# A nanobody against an MqsA family antitoxin

The surface covered by this nanobody combined an exposed strand edge, a neighbouring helix with hydrophobic and basic side chains, and a nearby aromatic patch. It belonged to a type II toxin-antitoxin system MqsA family antitoxin from Pseudomonadota, possibly a single domain of that protein.

Target: MKCPVCGAADLVHDTRDVPYAYKGETILIKHVTGEFCSSCSESVLDLAESDRVMKEMREFSKRVGAPRQL

Starting nanobody: EVQLQASGGGLVQPGGSLRLSCAASGISFSDFNVSWYRQAPGKQREVVATILGQFFTGYQDSVEGRFTISRDMAKNTVYLQMNSLKPEDTAVYFCNAQDIVDEDLEYWGQGTQVTVSS

Co-folded model of the target and the binder:
């Protein structure tokens, strides 16, 4: 299946640690299972995995943004 | 004022295609996780597809391979391309933006009706 974002490469089913950056800080989101594009950085997940990833992204972003950046 | 403007719904035959659009003003989608939800009559609203950050997309099993969520940052717009539509896809579709940090900072667009019927 071709990557729906770039169209340049097939998606590959894999489990990888994926970097996530927020306001200059980076974390590795561990053990992300999904379909990965070999050409761009796109990851395609099912809803359960996307929910887990979203929660990890939010927890990290809260730590970076805490206490207040007003 | 923050507004999400959802559009692109309509009546289509089974096997047809539609593209939904959600254009934002007052926020930048780059700061938000953006999702499409749908609600069929008598059912609870459910997430259909989501974009998380720059690189993650997620799909409900029933639409994976048929629907594609995407975004155009220049237009501050998120799309849902719906192919191979089935009668069970009939619902009101809503776009949703939730702040990456503050889950209480959340915005909903108006619904757009999608009807799949022969």
């Amino acid at each position: 299946m071709k990557c729906p974002v770039c169209g340049a490469a097939d998606l590959v089913h894999d489990t990888r640690d994926v970097p996530y950056a927020y306001k200059g800080e980076t974390i590795l989101i561990k053990h992300v299972t999904g379909e990965f594009c070999s050409s761009c950085s796109e990851s395609v997940l099912d809803l359960a995995e996307s929910d887990r990833v979203m929660k990890e992204m939010r927890e990290f972003s809260k730590r970076v943004g805490a206490p207040r950046q007003l | 004022e923050v507004q999400l403007q959802a559009s692109g719904g309509g009546l289509v035959q089974p096997g047809g295609s539609l593209r939904l659009s959600c254009a934002a003003s007052g926020i930048s989608f780059s700061d938000f996780n953006v999702s499409w939800y749908r609600q069929a009559p008598g059912k609870q609203r459910e997430v259909v597809a989501t974009i998380l950050g720059q690189f993650f997309t997620g799909y409900q099993d029933s639409v994976e391979g048929r629907f594609t969520i995407s975004r155009d940052m220049a237009k501050n717009t998120v799309y849902l391309q719906m192919n191979s539509l089935k009668p069970e896809d009939t619902a009101v579709y809503f776009c949703n933006a939730q702040d990456i940090v503050d889950e209480d900072l959340e915005y909903w667009g108006q619904g757009t009706q999608v009807t799949v019927s022969s």

All structures and binding changes here were computed, not observed in experiments. Numbering runs sequentially along each chain, without an antibody scheme, and mutations always refer to the binder. The starting nanobody served as the initial running best.

## CDR2 along the target's strand

The F56→W, Y59→I and Q98→S design was predicted to underperform the running best. Tryptophan reached target Y20 but stopped packing on V32 and S43, while isoleucine lost a backbone hydrogen bond to target L47. Serine still bonded to target R58.

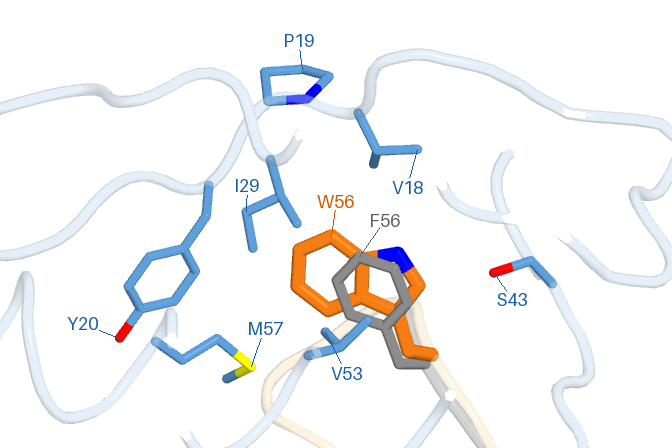
F56→W near target V18, Y20 and M57, with the old side chain gray, the new one orange and target residues blue. Dashes in these pictures mark polar contacts in a single prediction; some don't hold up in repeat predictions, and the text doesn't count them.

T57→S with Q98→V came out about equivalent in predicted binding. Serine kept the hydrogen bond to target E42 and the backbone pairing with S43 and L45. Valine could not hydrogen-bond to target R58, suggesting that this bond was dispensable.

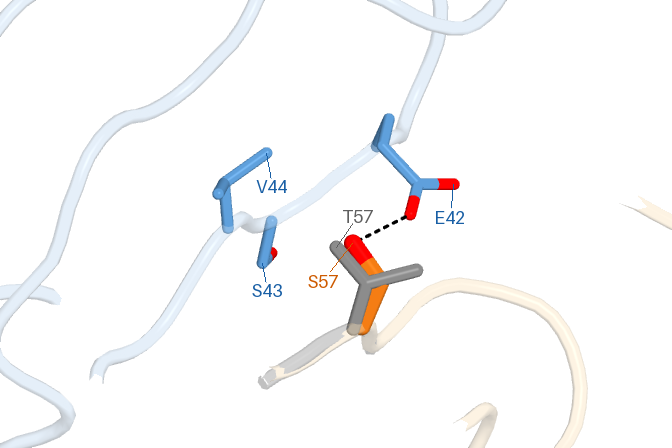
T57→S beside target E42, S43 and V44.

F55→T and T57→H, compared with the running best, produced similar modelled binding. Threonine shifted packing from target S41 to E42, and histidine traded the E42 hydrogen bond for packing on target V5 and E42. Backbone pairing, which needs no particular side chain, survived.

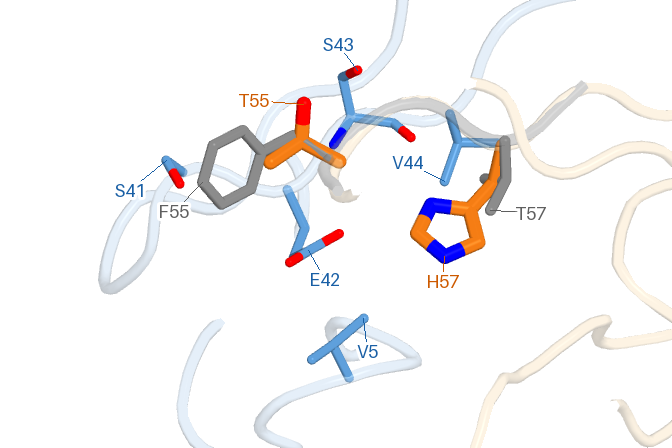
T57→H and F55→T near target V5, S41, E42 and S43.

## CDR2 between the target's helix and strand

According to the prediction, L52→G with F56→D made the binder far worse at holding the target. No reliable complex emerged. Leucine had covered target S50, M54 and M57, and phenylalanine a hydrophobic patch including V18, L45 and V53. Stripping one side chain and charging the other probably suited neither surface.

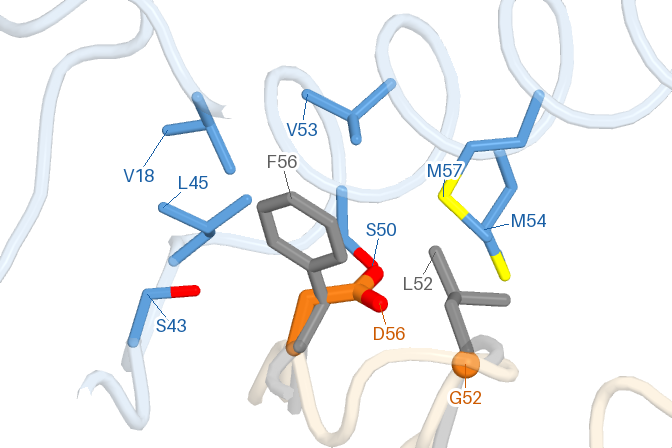
F56→D and L52→G near target V18, L45, M54 and M57.

The L52→Y and G53→L design showed far poorer predicted binding. Its placement was too uncertain to read contacts. Glycine had only grazed target M57, and enlarging adjacent residues may have crowded the helix.

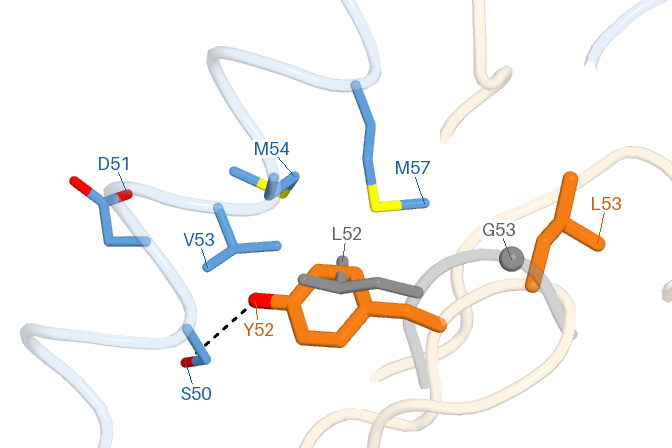
L52→Y and G53→L facing target S50, M54 and M57.

Computed binding with G53→M and Y59→F worsened. Methionine still only brushed target M57. Phenylalanine kept packing on target V44 but lost the backbone bonds to L45 and L47. A missing hydroxyl cannot directly explain that, so the strand may have shifted.

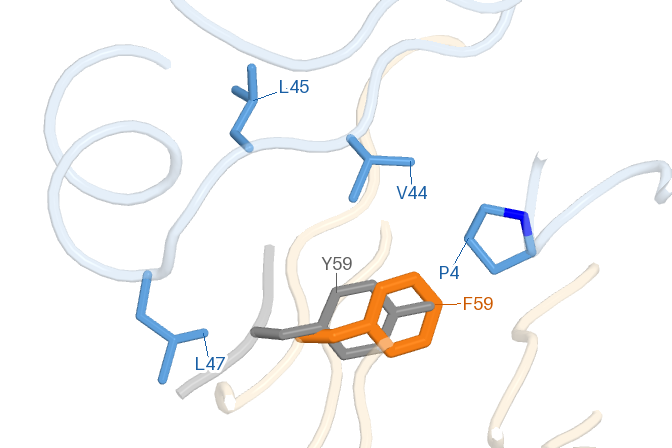
Y59→F near target P4, V44, L45 and L47.

The Q54→E and F56→T design outperformed the running best in the prediction and replaced it. Glutamate, like glutamine, hardly met target E42. Threonine gave up much hydrophobic packing but kept target L45 and hydrogen-bonded to S43, as did the binder's F55 through an added backbone bond. A snugger strand pairing may have outweighed the lost packing.

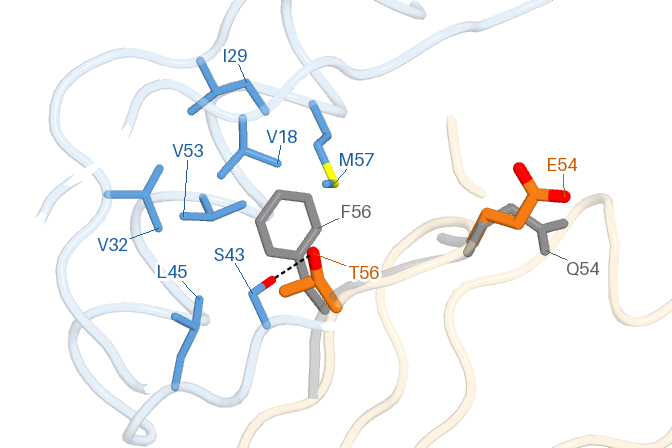
F56→T and Q54→E with target V18, S43, L45 and M57.

L52→R with Y59→V was computed to be far worse than the new running best. Arginine gained a hydrogen bond to target S50 and a salt bridge to D51, but left M57. Valine lost the backbone bond to target L47, and binder T56 lost its bond to target S43. The new polar contacts apparently could not compensate.

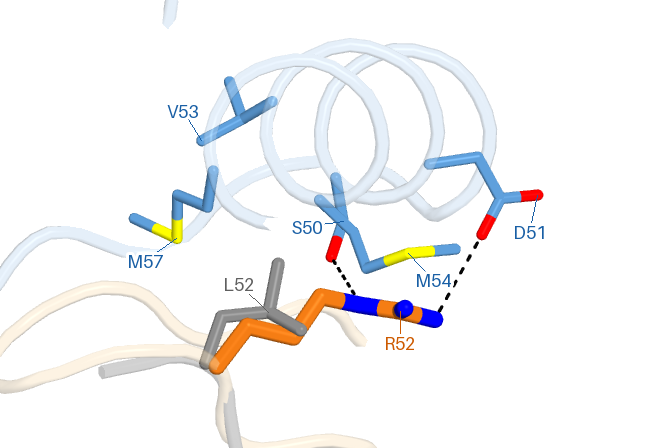
L52→R near target S50, D51, M54 and M57.

L52→E and F55→G, set against the running best, gave far looser predicted binding. The binder could not be placed with confidence. Glutamate would put charge where leucine had covered the target's methionines, and glycine might loosen the backbone paired with target S43.

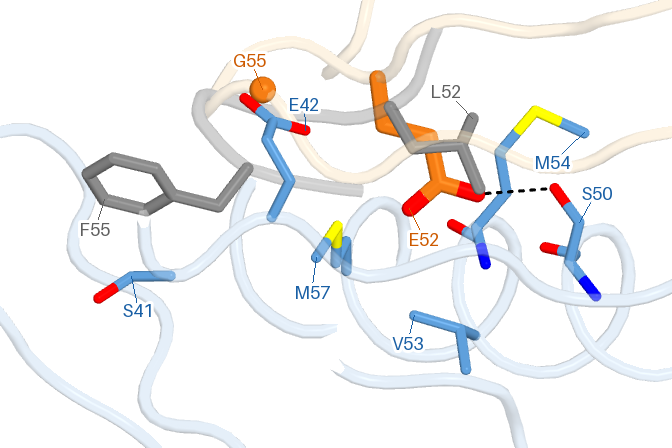
L52→E and F55→G near target S41, E42, M54 and M57.

By the model's estimate, T56→H with D99→E weakened the binder's hold. Histidine still bonded to target S43 but packed on V18 instead of L45, and backbone bonds from binder F55 and Y59 were lost, perhaps because the ring displaced the strand. Glutamate preserved the backbone bond to target R58.

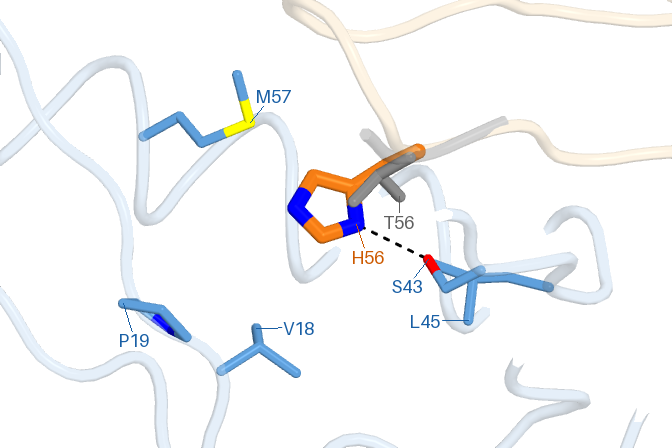
T56→H near target V18, S43 and L45.

The T56→D and T57→I design showed far poorer modelled binding. No trustworthy arrangement was found. The threonines had bonded to target S43 and lain along L45. Aspartate at binder position 56 had now accompanied both designs containing it into steep declines, suggesting a cost for charge beside this hydrophobic patch.

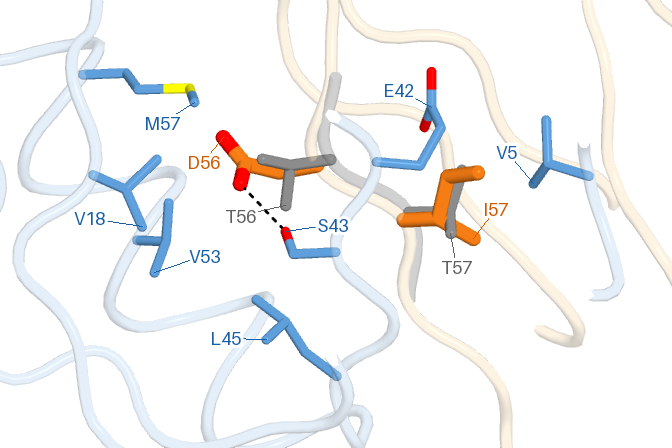
T57→I and T56→D near target E42, S43 and L45.

## CDR1 and CDR2 around the helix

Predicted binding with N33→F and G58→A improved, and this design became the running best. Asparagine had scarcely reached the helix, whereas phenylalanine packed on target M54, M57 and R58, whose long side chains suit an aromatic face. Alanine turned a glancing touch on target L45 into packing. Binder D31 also gained a salt bridge to target K23, though Y59 lost its backbone bond to target L47.

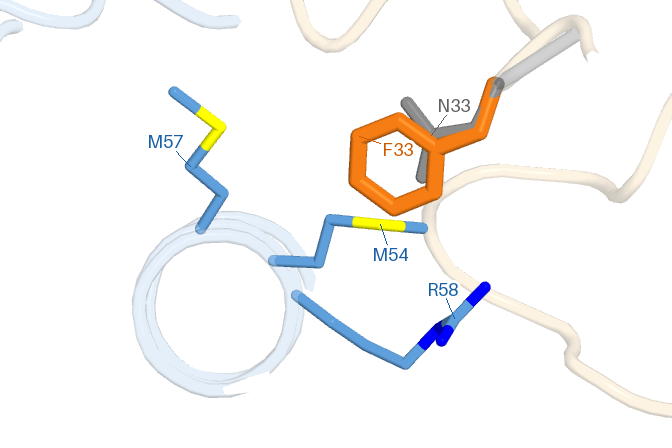
N33→F against target M54, M57 and R58.

The F33→M and A58→V design fell short of the running best in computed binding. Methionine kept only target M54, and valine packed on target L47 and S50 instead of L45. Binder V47 also lost contact with target L47. Reduced helix coverage, crowding by valine, or both could have been responsible.

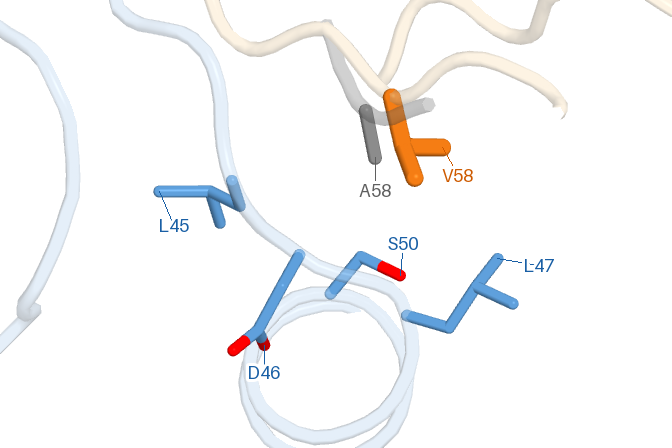
A58→V near target L45, L47 and S50.

## The CDR2 turn and the CDR3 loop

G53→S, F55→S and L105→V together were predicted to bind better, making this the running best. S53 packed on target Y20, where glycine had made no steady contact. S55 lost packing on target S41 but retained the backbone bonds to S43. Position 105 made no lasting contact either way, so the new touch on target Y20 was a plausible, unproven contributor.

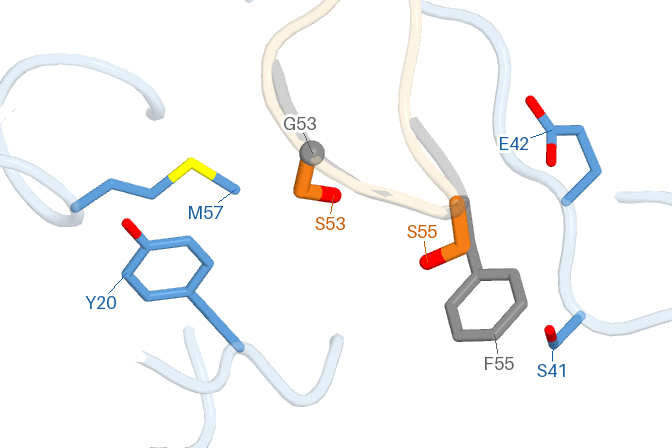
F55→S and G53→S near target Y20, S41 and E42.

L52→F and S53→R, relative to the running best, produced far looser computed binding. Phenylalanine touched the same helix residues as leucine. Arginine packed on target Y22 instead of Y20, and binder S55 lost a backbone bond to target S43, consistent with too much bulk in the turn.

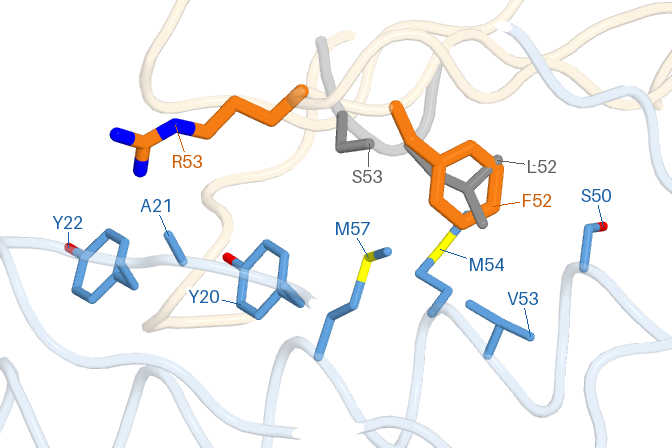
L52→F and S53→R near target Y20, Y22, M54 and M57.

In the prediction, L52→F with E54→K left the binder worse at holding the target. Phenylalanine lost leucine's contact with target V53, and lysine, despite its opposite charge, barely reached target E42. The milder decline suggested that S53→R had added to the previous design's loss.

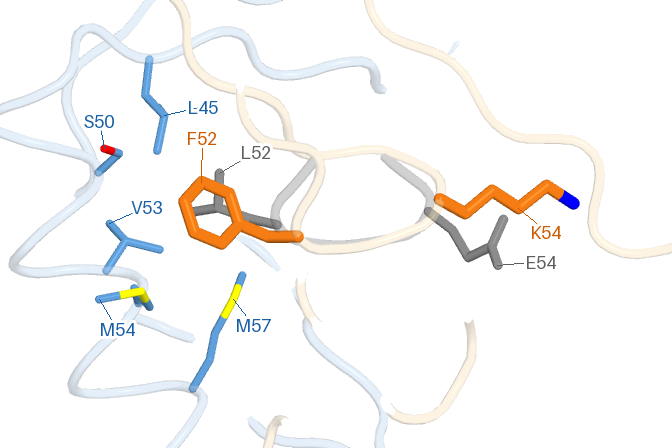
L52→F and E54→K with target S50, V53, M54 and M57.

The F32→Y and E103→D design showed essentially unchanged predicted binding and was not carried forward. Neither aromatic residue steadily touched the target. The shorter aspartate still packed on target R58 but lost the salt bridges to R58 and K62, which therefore seemed to contribute little.

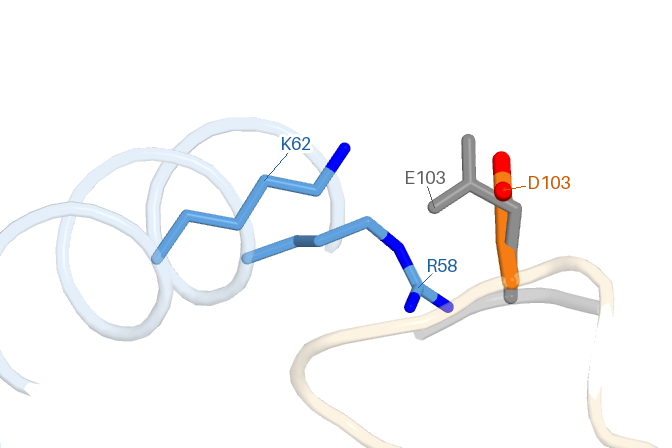
E103→D beside target R58 and K62.

## What the target wants from a binder

The best design overall carried N33→F, G53→S, Q54→E, F55→S, F56→T, G58→A and L105→V. It was predicted to bind far better than the start, with moderate confidence in its interface.

Best design: EVQLQASGGGLVQPGGSLRLSCAASGISFSDFFVSWYRQAPGKQREVVATILSESTTAYQDSVEGRFTISRDMAKNTVYLQMNSLKPEDTAVYFCNAQDIVDEDVEYWGQGTQVTVSS

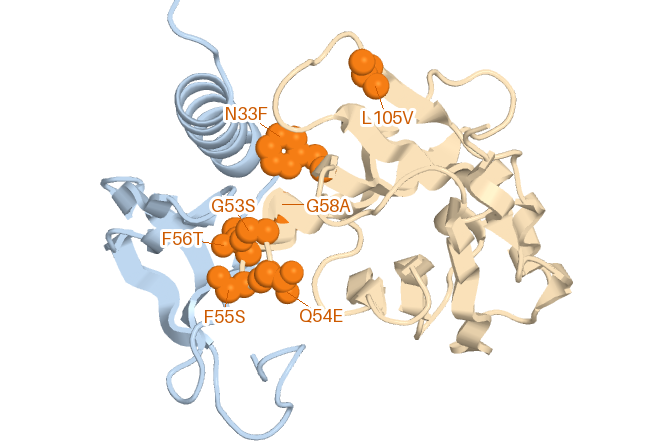
The whole final complex, with the target pale blue, the binder pale orange and side chains differing from the start as orange spheres.

Because mutations came in groups, individual preferences remain inferences. The predictions favored backbone pairing of binder positions 55 to 59 with target S43 to L45, using threonine at 56, alanine at 58 and tyrosine at 59. Positions 55 and 57 tolerated some variety.

Against target M54 and M57, they favored hydrophobic cover from binder L52 and F33, with a small serine at 53 beside target Y20. CDR3 lay across target Y22, R58, S61 and K62, although its side-chain bonds from Q98 and E103 appeared optional.

The predictions argued against replacing binder L52 or Y59, bulky residues at 53, and aspartate at 56. Overall, they favored an undisturbed strand pairing beside a well-covered helix.